Shaping a minibinder against Cas2

A tryptophan on a loop beside a largely hydrophobic stretch of β-sheet marks this site on Cas2, a CRISPR-associated endoribonuclease from Bacillota. The binder is an 80-residue helical miniprotein. None of these designs has been made or assayed, so every structure and binding effect here is computed.

Target: MHTLVIYDIPSTKIRGKIAEACMDYGLDRIQWSAFLGDINHNRREELEARLRKVLGRRAGTIQLFPVCEKDLSLRIIIEVRKEDEKKDDGDEPKKRQRRKRKQEAKG

Starting binder: QKKKKLSAAQRARNAELKKQYRKENEEFKKNIVELLSPSFESYIKAGGITESYAKSILEEVAEMMDRGTEYEIEDLDKEQ

Folding the sequences together gives this model.
């Protein structure tokens, strides 16, 4: 079963630990605060326990959604290629230019 | 820790990155709604949840994605 993890955590340090936990359990980052992957029930329970411990009493919200495999057969894979894809398609004025990931050096 | 002030070049690069992050987040929010919608539609038809409740969950997810993106944007101006 696929599990979607999303979170809203102000602390940069805690967000880093949450992301690390998700990756340690085999989830792939699909956005800044979102991870998705196929993990079994026991792994998902272990991940939940780890996420609770990492968050502790710090402010934040973490949600885990089970995603049925039937639903996954209909899903749209979200994939962003940076480099040459960075140039705007230049349609309407959504000139709120976009991102590049620079996460790993946070201490 | 005393932080060094960001240079003009660093600030300009960060401004461009912030625009990129926001654009990608808007596209992602649309796609994540499409990922989750079939499950919610099935539950609504089965009477397990209401349409209003499902919509509120999807709106909360979008808000969480917005805040997550803004946290990363804010981090761009922080020096370690």

1. The first mutant pairs Lys23→Arg with Glu60→Tyr in the binder. Lys23 makes no steady contact, while Glu60, on the second helix, hydrogen-bonds to target Gln63. Basically, the pair pushes predicted binding downward. No reliable pose emerges; losing the Glu60 bond may matter, but the mutations cannot be separated.

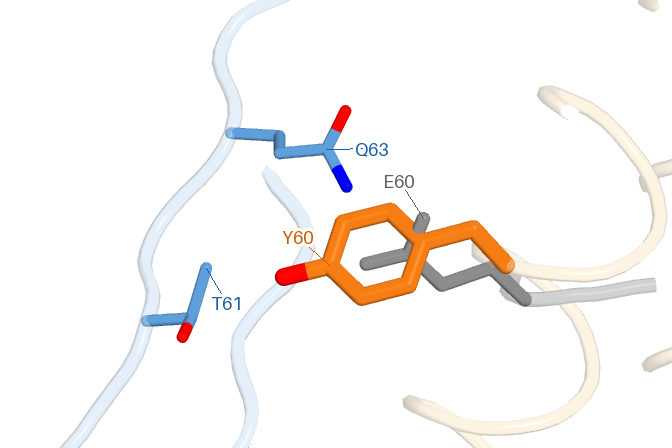
Glu60→Tyr with target Thr61 and Gln63, the old side chain in gray, the new in orange and the target's residues in blue. Throughout, dashed lines are the polar contacts of just the one model drawn; the discussion ignores those that don't recur across predictions.

2. Met65→Ala trims a second-helix side chain that rests on target Ile6, Gln31 and Ala34. When it comes to this mutation, modelled binding gets better, and it becomes the running best. Alanine only grazes Ile6, and the binder shifts, its Ser39 trading a hydrogen bond to target Asp71 for one to the backbone of target Cys68. Methionine probably props the helix too far off the sheet.

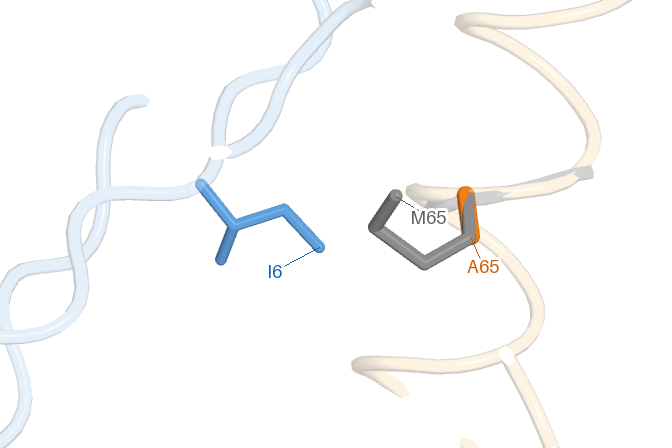
Met65→Ala with target Ile6.

3. Arg11→Lys and Tyr21→Glu both fall on the first helix, where Arg11 has no regular partner and Tyr21 leans on target Trp32. In this mutant, the predicted bond with the target is weaker than in the running best. The pose shifts, and Glu21 both touches and hydrogen-bonds to Trp32. That may be poor compensation for an aromatic ring, though Lys11 could contribute.

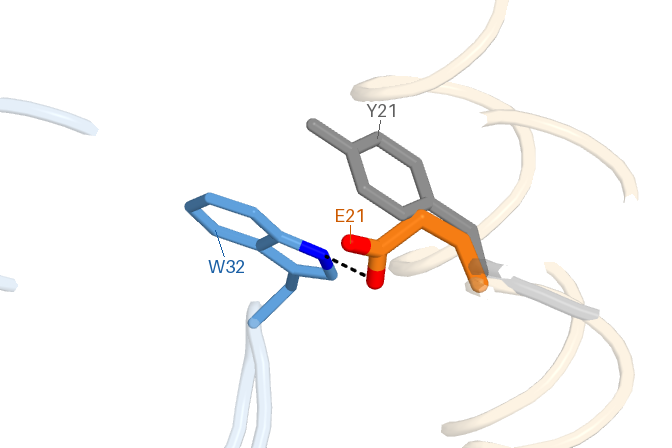
Tyr21→Glu with target Trp32.

4. Phe40→Ser removes a first-helix ring that has no steady hold on the target. As a result, computed affinity decreases. Serine makes no contact either, and the binder moves, bringing its Phe28 onto target Ile6. The contacts do not explain the loss; perhaps the ring supports the binder's own fold.

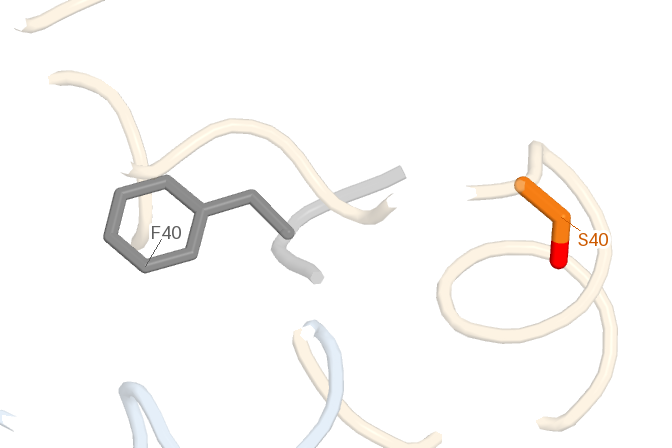
Phe40→Ser, with no target residue close enough to draw.

5. Phe40→Ile changes the same ring, along with Met64→Asn, whose methionine lies across target Ile6, Tyr7, Asp8, Thr61 and Gln63. Together they push predicted binding sharply downward, leaving no trustworthy pose. A short polar amide seems a poor substitute for methionine on this sheet, although Ile40 may share the blame.

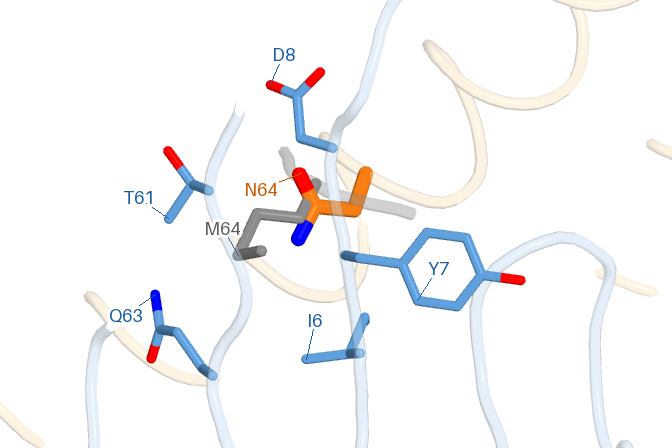
Met64→Asn with target Ile6, Tyr7, Asp8, Thr61 and Gln63.

6. Leu35→Val comes with Phe40→Leu. The binder's Leu35 sits against target Leu36 and Val67, and Phe40 still lacks a partner. Here, modelled binding gets worse. In the shifted pose Val35 scarcely reaches Val67 and Leu40 makes no steady contact, so the loss of bulk at either position could be responsible.

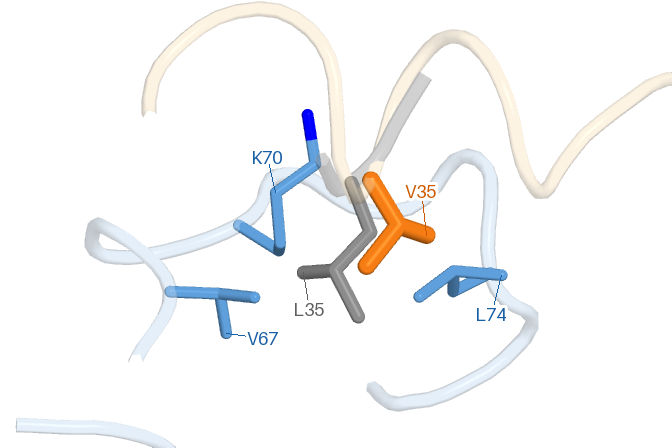
Leu35→Val with target Val67, Lys70 and Leu74.

7. Leu36→Val shortens a binder side chain that packs against target Leu4. This mutant is predicted to bind more weakly than the running best. Valine only brushes Leu4, and the binder repositions, with its Leu35 meeting target Arg75. Leucine's extra reach appears to be needed.

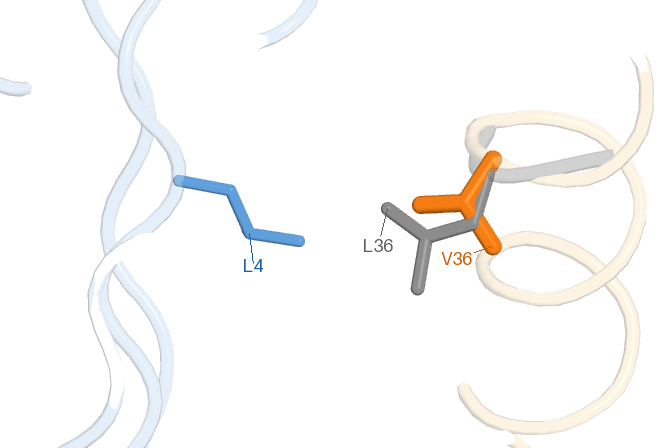
Leu36→Val with target Leu4.

8. Ile32→Glu alters the binder's other contact with target Leu4, one helical turn away. As a result, computed affinity decreases steeply, and no dependable pose is found. The likely cost is burying a carboxylate against a hydrophobic surface.

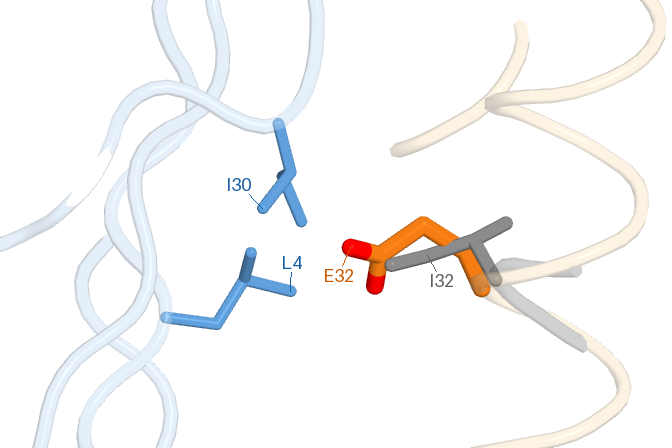
Ile32→Glu with target Leu4 and Ile30.

9. Phe40→Trp enlarges the ring that has so far stayed off the target. Basically, this pushes predicted binding downward. Trp40 does reach target Phe65, and as the pose shifts, binder Phe28 meets target Ile6 and binder Tyr43 meets target Lys70. Since serine also loses, I suspect phenylalanine is the size that best suits the binder's packing.

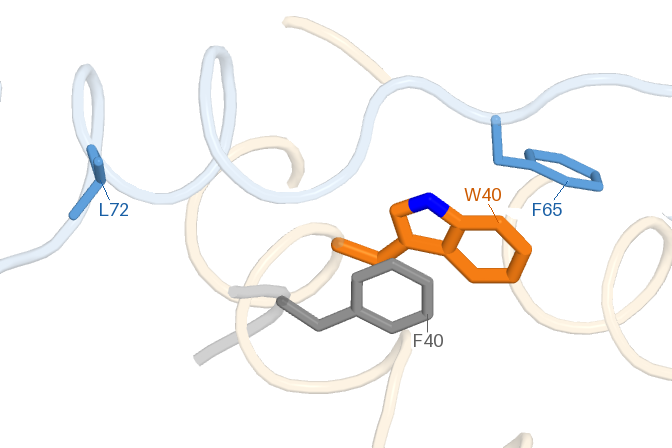
Phe40→Trp with target Phe65 and Leu72.

10. Tyr21→Trp and Leu35→Ile change the binder's contact with target Trp32 and its contact with target Leu36 and Val67, respectively. With this pair, modelled binding gets better, and both carry forward. The pose adjusts, Trp21 staying on Trp32 and Ile35 keeping only Val67. A broader ring may cover the target's tryptophan better, but neither mutation can be credited alone.

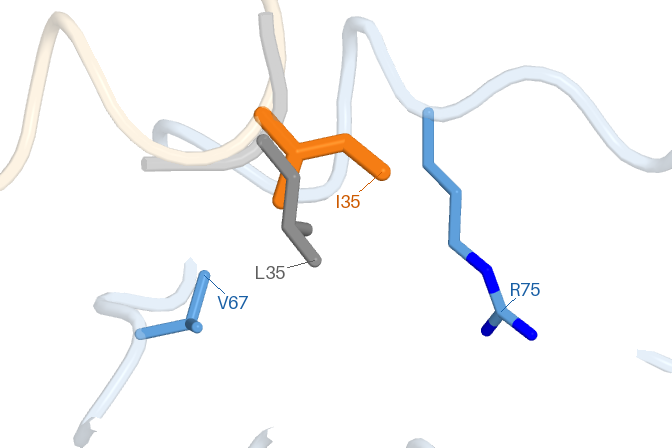
Leu35→Ile with target Val67 and Arg75.

11. Glu60→Lys and Met64→Glu replace the binder's hydrogen bond to target Gln63 and the methionine spanning the sheet around target Ile6. In this mutant, the predicted bond with the target is far weaker than in the running best, with no credible pose. Glu64 would put a charge on a hydrophobic surface beside target Asp8, a plausible penalty, though Lys60 may also hurt.

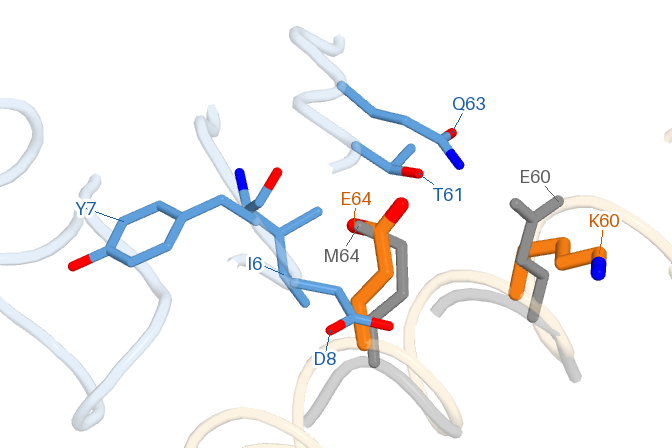
Met64→Glu and Glu60→Lys with target Ile6, Tyr7, Asp8, Thr61 and Gln63.

12. Phe28→Asp replaces a first-helix ring that lies on target Ile30, Gln31 and Ala34. As a result, computed affinity falls a long way, and the binder cannot be placed with confidence. Aspartate is presumably too small and too polar to cover this patch.

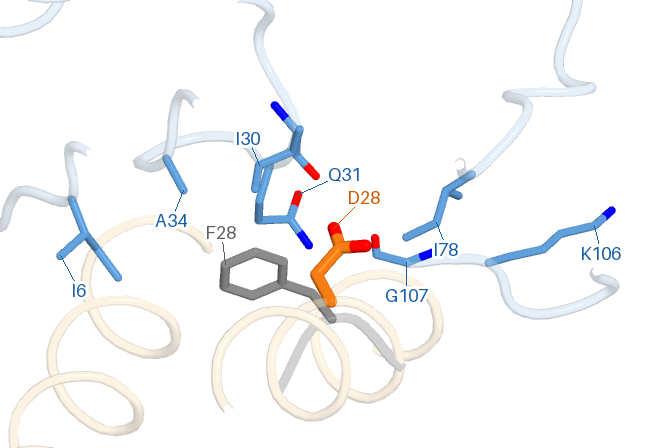
Phe28→Asp with target Ile6, Ile30, Gln31 and Ala34.

13. Trp21→Tyr and Ala65→Met restore two starting residues, where the binder's tryptophan touches target Trp32 and its alanine skims target Ile6. The reversal pushes predicted binding strongly downward. Tyr21 keeps the Trp32 contact, and Met65 presses on target Ile6, Gln31 and Ser33. This fits the crowding inferred in mutant 2, although the smaller ring at 21 may add to the loss.

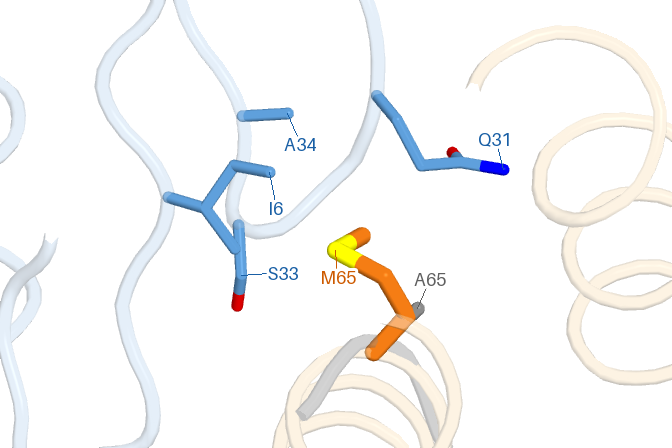
Ala65→Met with target Ile6, Gln31, Ser33 and Ala34.

14. Leu36→Met is combined with Glu72→Leu. The binder's Leu36 now packs on target Leu4 and Phe65, while its Glu72 forms a salt bridge with target Arg15 and touches target Trp32. For this pair, modelled binding gets much worse. Met36 keeps only Phe65 and Leu72 only Trp32. New contacts from binder Glu24 to Trp32 and binder Phe28 to target Ile6 apparently cannot offset the lost packing and charge pair.

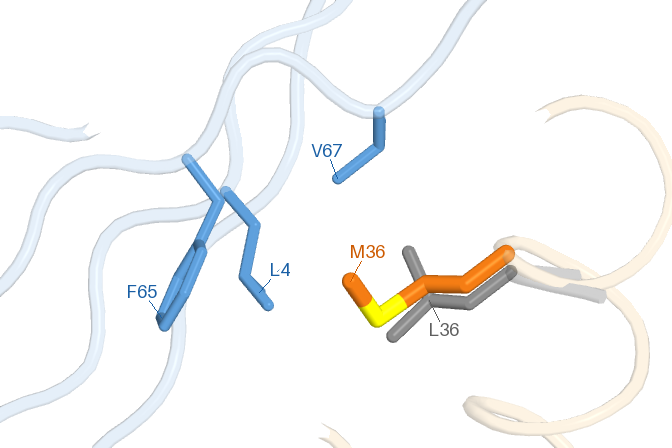
Leu36→Met with target Leu4, Phe65 and Val67.

15. Tyr43→Trp enlarges a first-helix ring with no steady target contact. This mutant is predicted to bind more strongly than the running best, and takes its place. Trp43 has no steady contact either, so the interface offers no clear explanation.

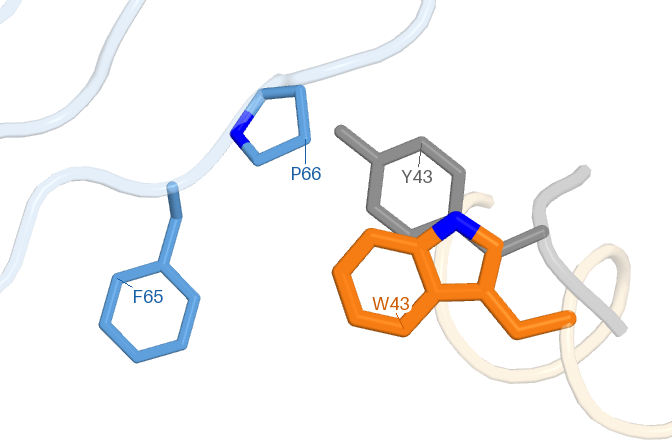
Tyr43→Trp with target Phe65 and Pro66.

16. Glu34→Ile changes a binder residue with no regular partner, and Glu72→Tyr changes the one that pairs with target Arg15 and touches target Trp32. As a result, computed affinity decreases greatly. The pose shifts, Ile34 stays off the target, and Tyr72 hydrogen-bonds to target Tyr7 while packing on Arg15 and Trp32. As in mutant 14, the missing salt bridge is a likely cause, though never tested alone.

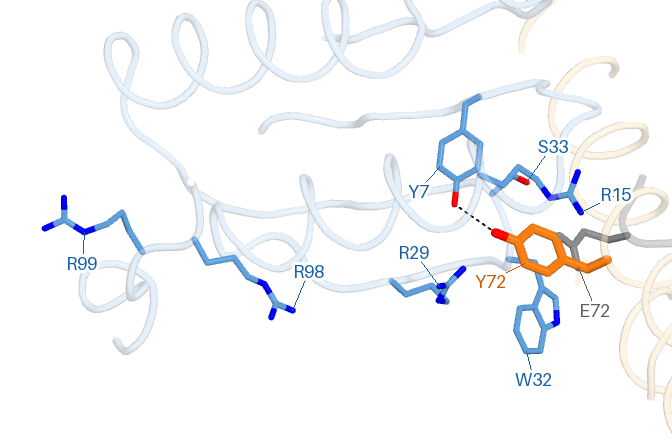
Glu72→Tyr with target Tyr7, Arg15 and Trp32.

17. Asn31→Leu and Ser39→Val replace two polar binder residues, the first touching target Ile78 and the second bonded to the backbone of target Cys68. Together they push predicted binding upward, and both are kept. Leu31 makes no steady contact, but Val39 packs on target Val67. In the shifted pose, binder Phe40 reaches target Phe65 and Leu74, and binder Trp43 reaches target Ser73. Broader hydrophobic packing probably outweighs the lost hydrogen bond, though the credit cannot be divided.

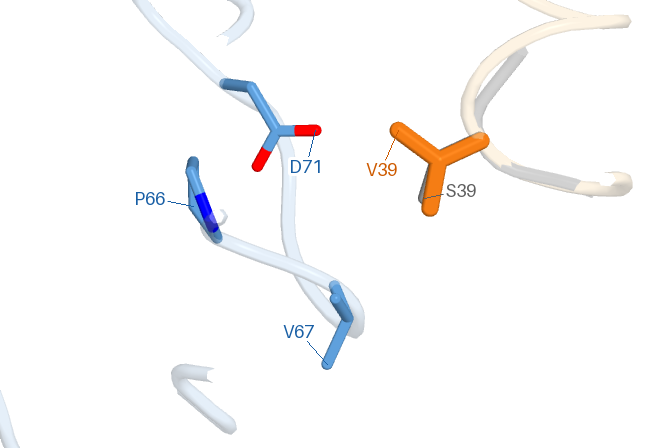
Ser39→Val with target Pro66, Val67 and Asp71.

Mutant 17 is the overall best, with a confidently modelled interface and predicted binding far better than at the start. It carries Tyr21→Trp, Asn31→Leu, Leu35→Ile, Ser39→Val, Tyr43→Trp and Met65→Ala.

Final binder: QKKKKLSAAQRARNAELKKQWRKENEEFKKLIVEILSPVFESWIKAGGITESYAKSILEEVAEMADRGTEYEIEDLDKEQ

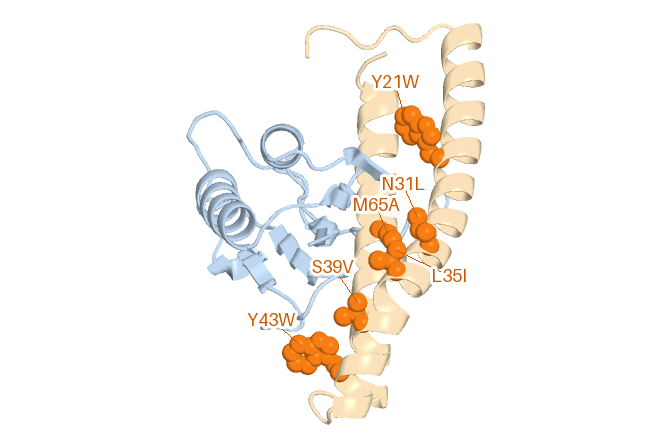
The final complex, with the target pale blue, the binder pale orange and side chains that differ from the start as orange spheres.

The predictions favor a hydrophobic face on the binder's first helix: Trp21 against target Trp32, Phe28 over target Ile30, Gln31 and Ala34, and Leu36 on target Leu4 and Phe65. Further along, binder Ile35 and Val39 cover target Val67, while binder Phe40 and Trp43 meet the target loop around Leu74.

On the second helix, they favor Met64 across the sheet at target Ile6, with a small residue at binder position 65. Polar contacts flank this core: binder Glu60 with target Gln63 and Arg75, binder Arg67 and Tyr71 with target Asp8, and binder Glu72 and Asp75 with target Arg15. Of these, only 60 and 72 are varied, and never alone.

The predictions argue against acidic residues at binder positions 28 and 32, a shorter side chain at 36, serine or tryptophan at 40, and methionine at 65. Less certainly, they also disfavor polar replacements at 64 and giving up either glutamate, at 60 or 72.